# Fitting a minibinder to an ArsR-type helix-turn-helix protein

The surface this binder covers is mostly helical, with several arginines set among aromatic rings and small side chains. It belongs to an HTH arsR-type domain-containing protein from Actinomycetes. All structures and outcomes here are computed, and none is measured.

Target sequence: MTATPYPSDASALRVLAHPLRTRLLAELRTVGPSTATDLARALDTNSGATSYHLRRLAEAGLVRDAGGTGRRRVWEASTEDRSFDTGDTDDDDAALDWLARDYIGHFTEKAHAWLTDSPEWPLAWQEACGLDDHLVLVTDEQLASLRADIAELFARYRRVGAGNPQAKRVTFYTCPLPVDPPPRQVEVD

Starting 64-residue minibinder: HNGGYVPPVVLQSAKEDVDYMFRNEDDLDDEGILRFAIEVFPDVMSEEQTREVFLEVKAAVEAE

The two are predicted to dock like this:
């Protein structure tokens, strides 16, 4: 197929700025590798639309074929963990803002689902999962160090349950939010 | 989706999808492209909004 003058990678962010595509990517990050049929069922949509969207995500580098042989294509999210980089243009800023707000929506949906579904889980899981908050008093440098320590902890636990039939996948959402006013801006020095 | 507000960045993404379909779906005629767009956007835009995007993109492609 000869390429058209369509800007194929004008913005991976704009490819992702689509509600179904964000839900597909979020589902893959939460559940892990999945077929288009399983994803379509999970999102209550059809396989044709799902396959199309997965192809668009793959062209943008956001998902990939997880393996390898056989007729059932298994998709997985690319290994980059959930982060949104601020772009250098107004169009990129709008896409990043929309994506951030959409991400909060997905987190909110999952939190609500846990409140509904948690009684079906054993008590130990109910006690370990759910909502928590913590208040810390830090400088920006100390906050960056705390975030690095948290990331290191998650990396150590990423696969500790591998091979254990009792292990479950657990998503942590971390959201450091200042409660004090911002520091005074320094414009001229 | 009942034809509510569509954020501009999402609308632009939908226009790029329809443009992609016109340029890359060689085995679909215009009606086939419209039907496919309606299938892929139901949680984003109403059928009526999708038809508006389709007509806009079709006109732009034909003007090239």
């Amino acid at each position: 197929m000869t390429a058209t003058p369509y800007p194929s990678d004008a913005s991976a962010l704009r490819v992702l700025a689509h509600p179904l595509r964000t839900r597909l990517l979020a589902e893959l990050r939460t559940v892990g590798p999945s077929t288009a049929t399983d994803l379509a069922r999970a999102l209550d949509t059809n396989s044709g639309a799902t396959s199309y969207h997965l192809r668009r995500l793959a062209e943008a580098g956001l998902v990939r074929d997880a393996g390898g042989t056989g007729r059932r294509r298994v998709w997985e999210a690319s290994t980059e963990d959930r982060s949104f980089d601020t772009g250098d243009t107004d169009d990129d800023d709008a896409a990043l803002d929309w994506l951030a707000r959409d991400y909060i929506g997905h987190f909110t949906e999952k939190a609500h689902a846990w409140l509904t579904d948690s009684p079906e889980w054993p008590l130990a899981w109910q006690e370990a999962c759910g909502l928590d908050d913590h208040l810390v008093l830090v400088t920006d440098e100390q906050l960056a160090s705390l975030r690095a320590d948290i990331a290191e902890l998650f990396a150590r636990y990423r696969r500790v349950g591998a091979g254990n039939p009792q292990a479950k996948r657990v998503t942590f959402y971390t959201c450091p939010l200042p409660v004090d006013p911002p520091p005074r801006q320094v414009e001229v020095d | 989706h009942n034809g509510g507000y569509v954020p501009p960045v999402v609308l632009q993404s939908a226009k790029e999808d329809v443009d992609y379909m016109f340029r890359n779906e060689d085995d679909l005629d215009d009606e086939g492209i419209l039907r496919f767009a309606i299938e892929v956007f139901p949680d984003v835009m109403s059928e009526e909004q999708t038809r508006e995007v389709f007509l806009e993109v079709k006109a732009a492609v034909e003007a090239e």

Every mutation is in the binder. Each mutant is made from, and compared with, the best design so far, called the template.

## The first helix and the loop before it

Binder Met21 rests against target Tyr52. Could methionine 21 to alanine give the binder a tighter hold?

Prediction: No, a looser hold, and the template stays. No reliable bound structure emerges, probably because alanine is too short to cover the tyrosine ring.

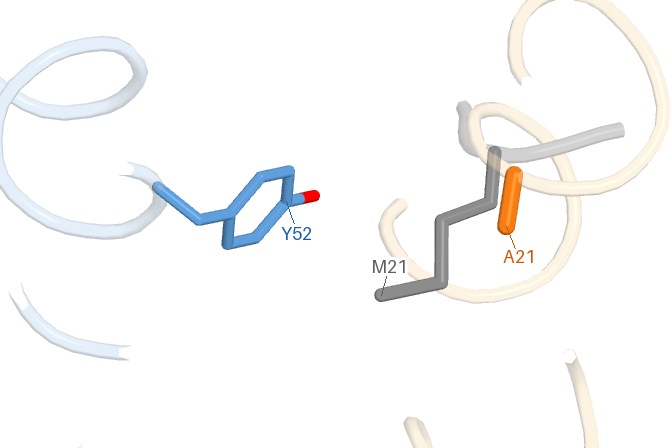
Methionine 21 to alanine beside target Tyr52, with the old side chain gray, the new one orange and the target blue. Dashes in these pictures mark polar contacts in a single prediction; the description keeps to bonds found in a majority of the models.

Binder Phe22 has no lasting contact with the target. Is phenylalanine 22 to tyrosine something I'd regret ordering?

Prediction: Not really; binding is about the same, and the mutation is not kept. Tyrosine finds no steady partner either, so its hydroxyl seems to add little.

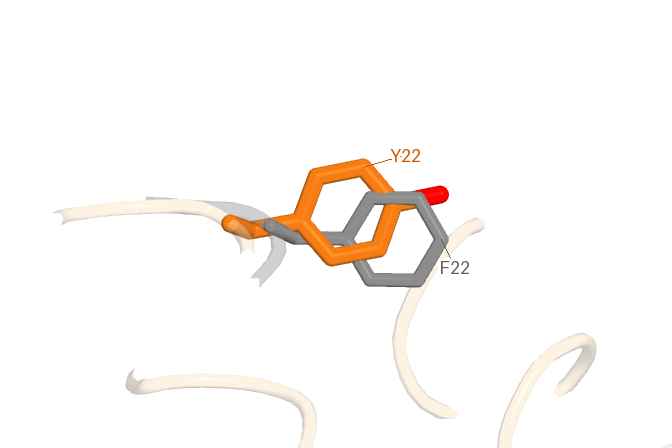
Phenylalanine 22 to tyrosine, with no target residue near enough to draw.

Binder Pro7 lies against target Trp98, and binder Arg23 grazes target Thr4. What do proline 7 to alanine and arginine 23 to lysine do to binding?

Prediction: They leave it essentially unchanged, so the template stands. Ala7 only brushes Trp98 and Lys23 has no steady contact, while binder Glu39 settles against target Asn46. The losses may be minor, or offset by that gain.

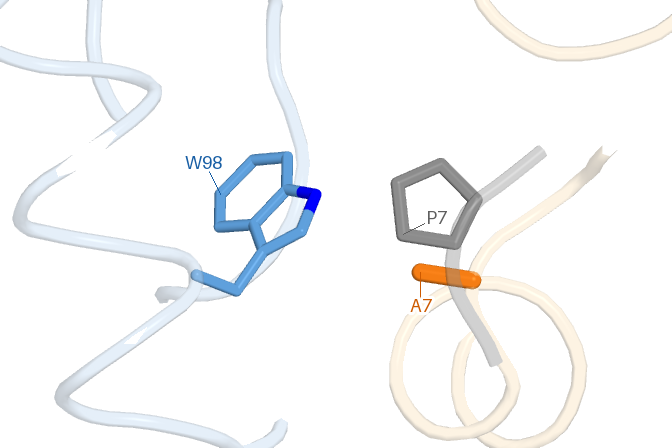
Proline 7 to alanine beside target Trp98.

Binder Asp17 forms salt bridges with target Arg21 and Arg56, and both touches and hydrogen-bonds to target Tyr52; binder Asn24 has no regular partner. How would aspartate 17 to phenylalanine with asparagine 24 to aspartate affect the bound state?

Prediction: It is destabilised, and the pair is dropped. The binder cannot be placed with confidence. Losing the salt bridges is a likely cause, though the two mutations are not separated.

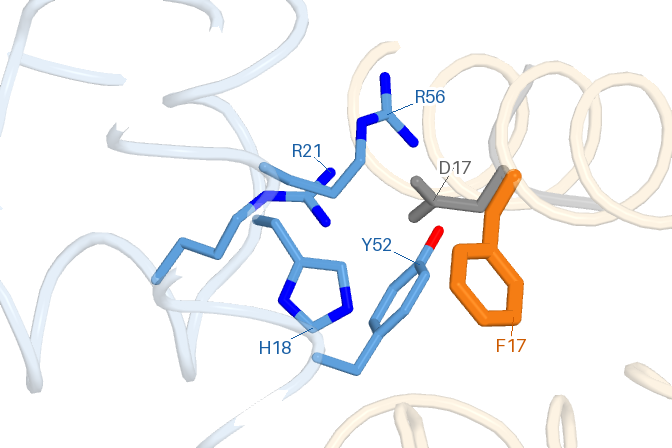
Aspartate 17 to phenylalanine, overlaid on the template's pose, with target His18, Arg21, Tyr52 and Arg56.

## Along the target from Asn46 to Glu59

Binder Pro7 leans on target Trp98, while binder Glu39, in the second helix, skims target Asn46 and Ala49. Hypothetically, would proline 7 to glutamate with glutamate 39 to tyrosine make binding worse or better?

Prediction: Better, and this mutant becomes the template. Glu7 still lies against Trp98, and Tyr39 hydrogen-bonds to Asn46 and covers both it and target Gly48, although binder Phe41 eases off target His18. A flat ring plausibly suits the backbone that glycine leaves exposed, but either mutation could supply the gain.

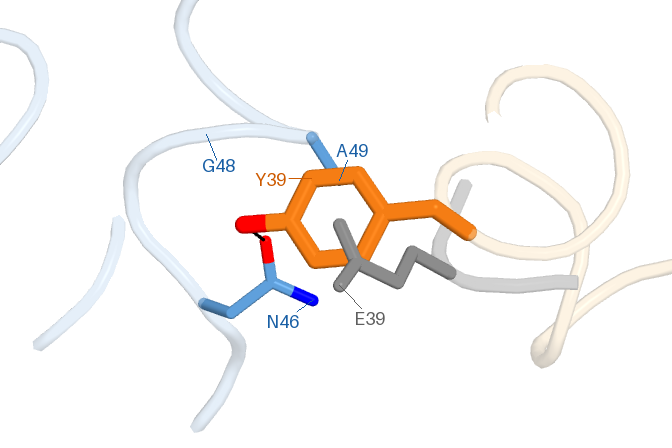
Glutamate 39 to tyrosine with target Asn46, Gly48 and Ala49.

Binder Tyr20, in the first helix, lies across target Tyr52, Arg56 and Glu59. What happens to binding in the tyrosine 20 to histidine mutant?

Prediction: It likely stays put, and Tyr20 is retained. His20 leaves Tyr52 but keeps the other contacts and hydrogen-bonds to Glu59, which may compensate. The hydrogen bond between binder Asp17 and Tyr52 now involves backbone.

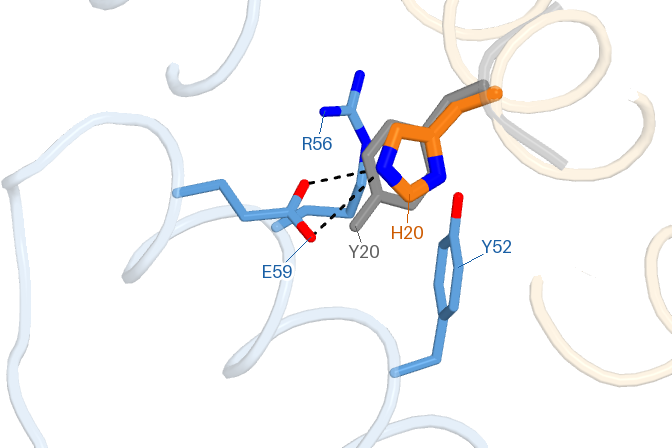
Tyrosine 20 to histidine with target Tyr52, Arg56 and Glu59.

## Around the target's arginines

Binder Asp17 engages target Arg21, Arg56 and Tyr52. Could aspartate 17 to glutamine tighten the binder's hold?

Prediction: No, a far looser hold, so aspartate stays. No dependable complex appears. Glutamine can hydrogen-bond but is longer and neutral, which suggests that this site needs a compact negative charge.

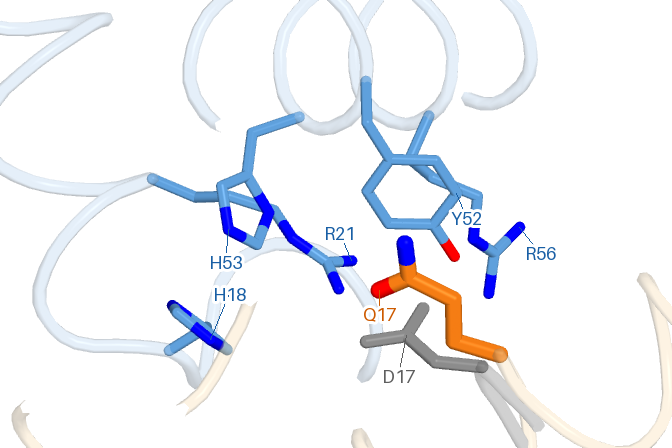
Aspartate 17 to glutamine, overlaid on the template's pose, with target His18, Arg21, Tyr52, His53 and Arg56.

Binder Val9, early in the first helix, nestles against target Ala94, Ala95 and Trp98, while Asp17 pairs with the same arginines. Would I regret ordering valine 9 to leucine with aspartate 17 to tryptophan?

Prediction: Probably; binding gets far worse, and neither is kept. The binder's position becomes uncertain. Tryptophan cannot replace the salt bridges, which could explain the loss whatever leucine does.

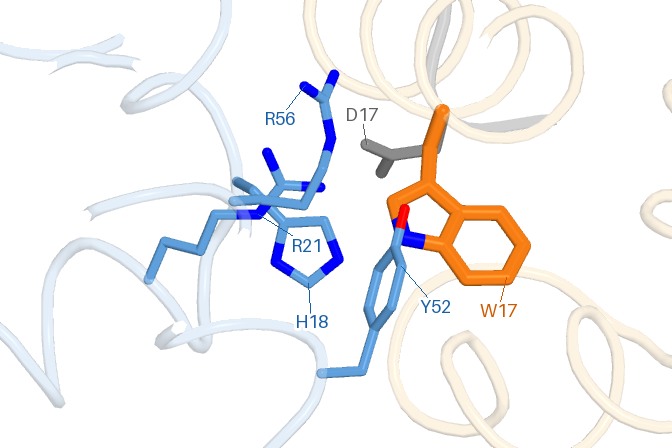
Aspartate 17 to tryptophan, overlaid on the template's pose, with target His18, Arg21, Tyr52 and Arg56.

Binder Met21 touches target Tyr52, and binder Val44, in a loop, touches target His18 and Pro19. What do methionine 21 to phenylalanine and valine 44 to glutamate do to binding?

Prediction: They impair it, and the template stands. A rigid ring may fit poorly where flexible methionine sat, but with no trustworthy structure and two mutations, the cause stays open.

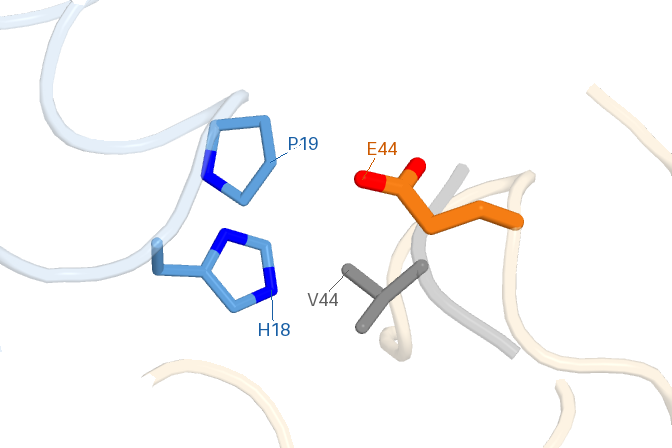
Valine 44 to glutamate, overlaid on the template's pose, with target His18 and Pro19.

Binder Ser13, in the first helix, hydrogen-bonds to the backbone of target Arg14, and binder Tyr20 covers target Tyr52, Arg56 and Glu59. How would you characterise the impact of serine 13 to phenylalanine with tyrosine 20 to asparagine?

Prediction: The bound state is greatly destabilised, and both are discarded. No convincing arrangement remains. Phenylalanine may crowd the target backbone, while asparagine offers less surface than a ring.

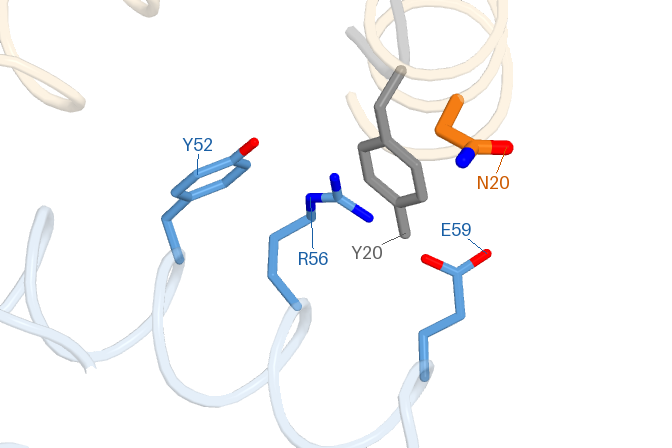
Tyrosine 20 to asparagine, overlaid on the template's pose, with target Tyr52, Arg56 and Glu59.

## The rim around target His18 and Tyr52

Binder Phe41, just past the second helix, now only grazes target His18. Would phenylalanine 41 to methionine make binding worse or better?

Prediction: Better, and Met41 joins the template. It has no lasting target contact, so the contacts do not explain the gain.

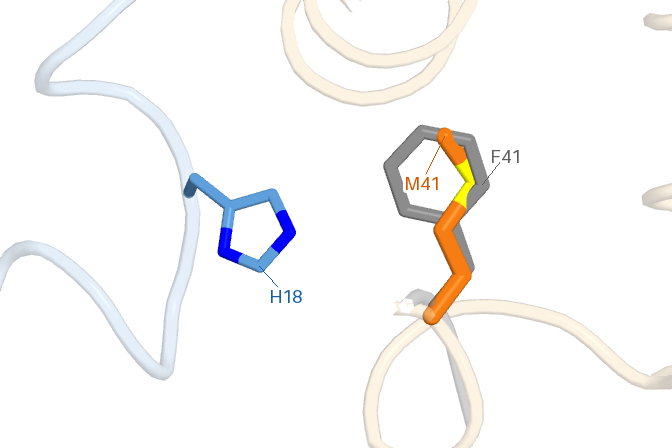
Phenylalanine 41 to methionine beside target His18.

Binder Phe22 still lacks a target partner. What happens to binding with phenylalanine 22 to tyrosine on this template?

Prediction: It likely stays put, and the template is unchanged. Tyr22 does not engage the target, and a hydrogen bond from binder Tyr20 to target Glu59 disappears at little apparent cost.

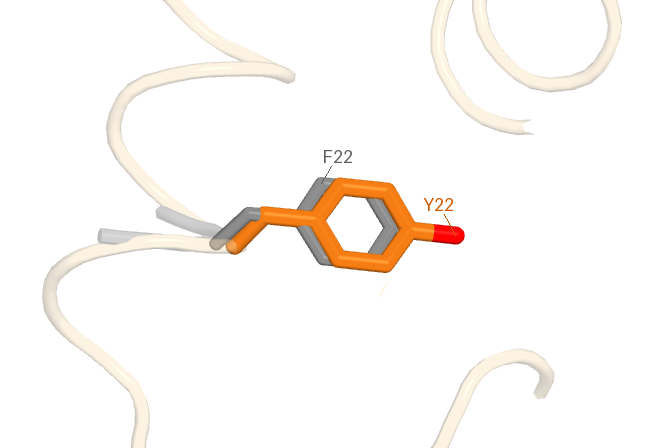
Phenylalanine 22 to tyrosine, with no target residue within drawing range.

Binder Phe36, in the second helix, presses against target Tyr52. Could phenylalanine 36 to leucine give a tighter hold?

Prediction: No, a looser one, so Phe36 remains. Leucine makes no steady target contact, suggesting that hydrophobicity is not enough without the ring's reach.

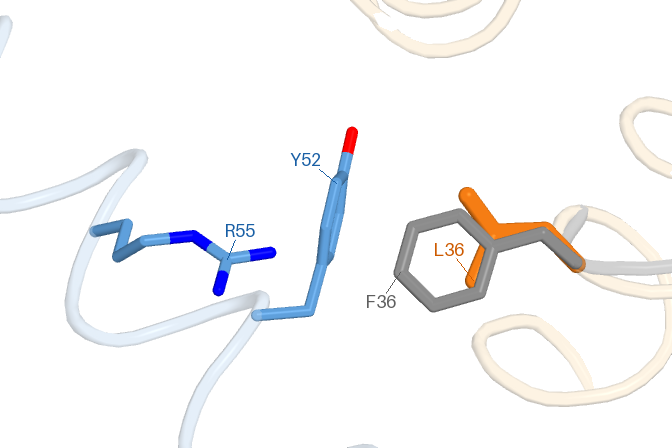
Phenylalanine 36 to leucine with target Tyr52 and Arg55.

Binder Glu25, in the loop between the first two helices, forms a salt bridge with target Arg55; binder Phe22 has no partner. Are phenylalanine 22 to tyrosine and glutamate 25 to tyrosine a pair I'd regret ordering?

Prediction: No, they improve binding, and both enter the template. Tyr22 stays clear of the target, and Tyr25 just brushes target Tyr52 and Arg55. Since Tyr22 alone is neutral, position 25 probably drives the gain, though such light contacts hardly explain it.

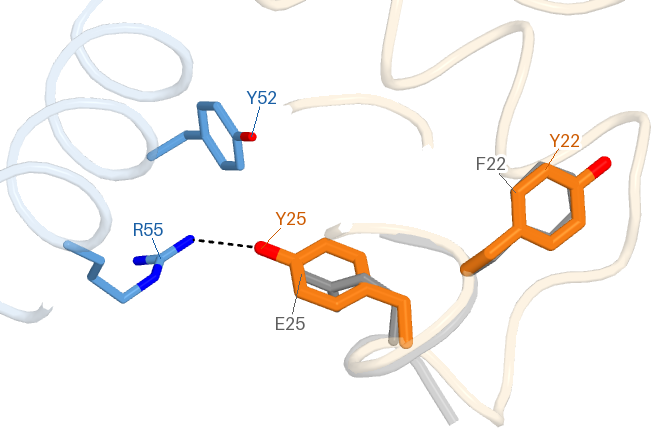
Glutamate 25 to tyrosine and phenylalanine 22 to tyrosine, with target Tyr52 and Arg55.

## The centre and the flanking loops

Binder Gln12, in the first helix, has no persistent contact, while binder Asp17 meets target Arg21, Arg56 and Tyr52. What do glutamine 12 to glutamate and aspartate 17 to phenylalanine do to binding?

Prediction: They impair it severely and are dropped. No reliable complex forms in the model. An added acid at position 12 apparently cannot make up for the one removed from between the arginines.

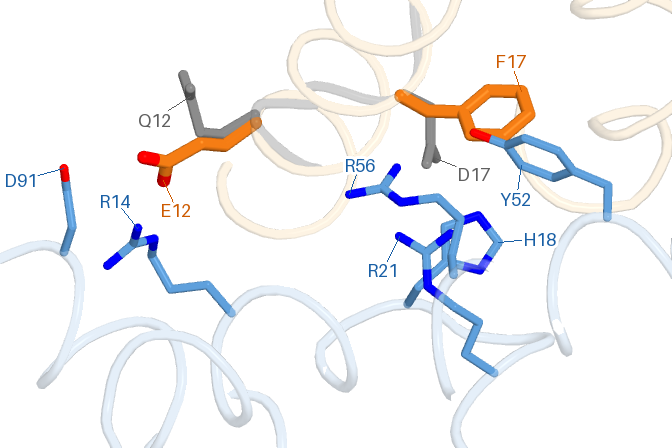
Aspartate 17 to phenylalanine and glutamine 12 to glutamate, overlaid on the template's pose, with target Arg14, His18, Arg21, Tyr52, Arg56 and Asp91.

In the binder's loops, Glu7 rests on target Trp98 and Pro42 on target Ala49. How would glutamate 7 to threonine with proline 42 to glycine affect the bound state?

Prediction: It is destabilised, and the template stays. Thr7 scarcely reaches Trp98 and Gly42 loses contact; binder Val40 and Val44 also let go of target Ala49 and His18, respectively. Glycine may slacken the loop, though threonine could contribute too.

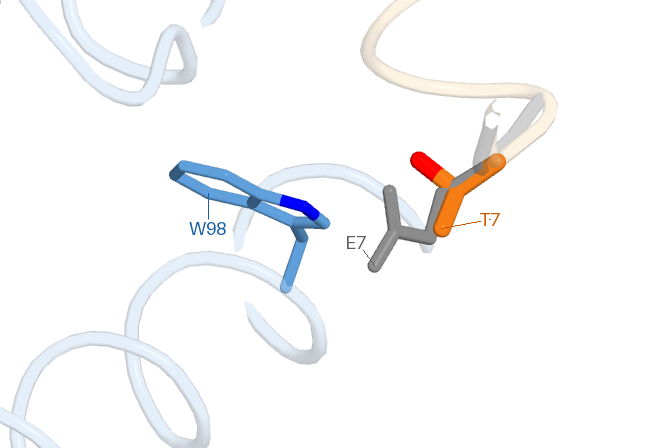
Glutamate 7 to threonine beside target Trp98.

Binder Val44 sits against target His18 and Pro19. Hypothetically, would valine 44 to aspartate make binding worse or better?

Prediction: Neither, so it is not adopted. Asp44 has no steady contact, and binder Val10 leaves Pro19. In possible compensation, binder Ser13 meets target Ala17, binder Tyr39 meets target Ala49, and binder Val40 gains a backbone hydrogen bond to His18.

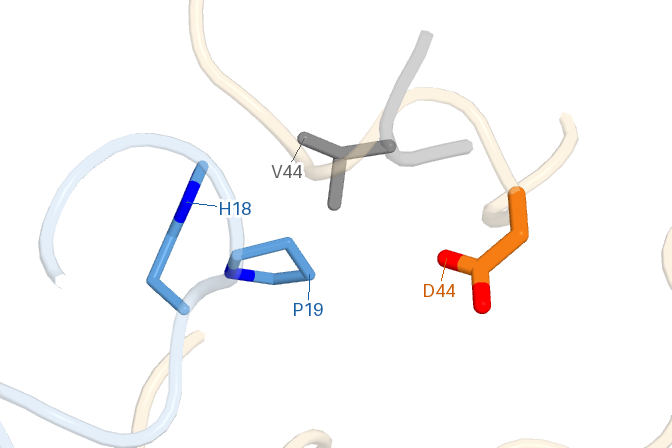
Valine 44 to aspartate with target His18 and Pro19.

Binder Tyr25 skims target Tyr52 and Arg55, and binder Val44 touches target His18 and Pro19. What happens to binding with tyrosine 25 to phenylalanine and valine 44 to threonine?

Prediction: It likely goes up, and both are kept. Phe25 settles onto Tyr52, while Thr44 disengages. Binder Val10, Ser13, Tyr39 and Val40 change contacts as in the Asp44 mutant, and binder Tyr20 loses a hydrogen bond to target Glu59. Because the shared shifts bring no net gain with Asp44, ring packing is a plausible reason, but neither mutation is tested alone.

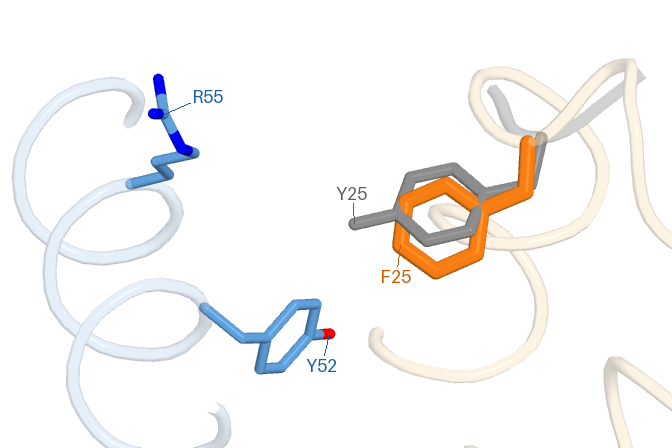
Tyrosine 25 to phenylalanine with target Tyr52 and Arg55.

## The whole interface

That last mutant is the best overall, predicted to bind far better than the start, with a confidently modelled interface. Its new residues are Glu7, Tyr22, Phe25, Tyr39, Met41 and Thr44.

Final sequence: HNGGYVEPVVLQSAKEDVDYMYRNFDDLDDEGILRFAIYVMPDTMSEEQTREVFLEVKAAVEAE

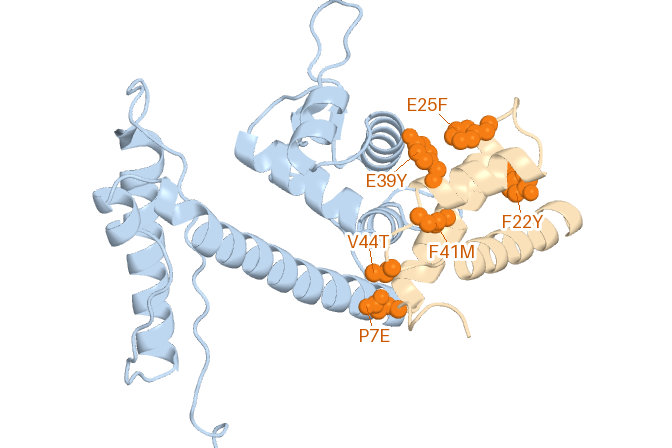
The final complex, target pale blue and binder pale orange, with side chains that differ from the start as orange spheres.

Above all, the predictions favor aspartate at binder position 17, between target Arg21 and Arg56; every mutant lacking it fares worse. They also favor hydrophobic cover for target Tyr52, from binder Met21 and rings at 25 and 36. Binder position 20 accepts tyrosine or histidine.

Farther out, the favored design sets a small Ser13 against the backbone of target Arg14 and pairs Glu16 with that arginine's charge. Binder Glu7, Val9 and Val10 gather on target Trp98, and binder Tyr39 lies over target Asn46 and Gly48, though none of these positions is tested alone. Methionine is preferred to phenylalanine at binder position 41, while 22 and 44 tolerate some change.

The predictions argue against neutral or bulky residues at 17 and against shortening 21 or 36. Less certainly, because the evidence comes from paired mutations, they discourage phenylalanine at 13 or 21, asparagine at 20 and glycine at 42.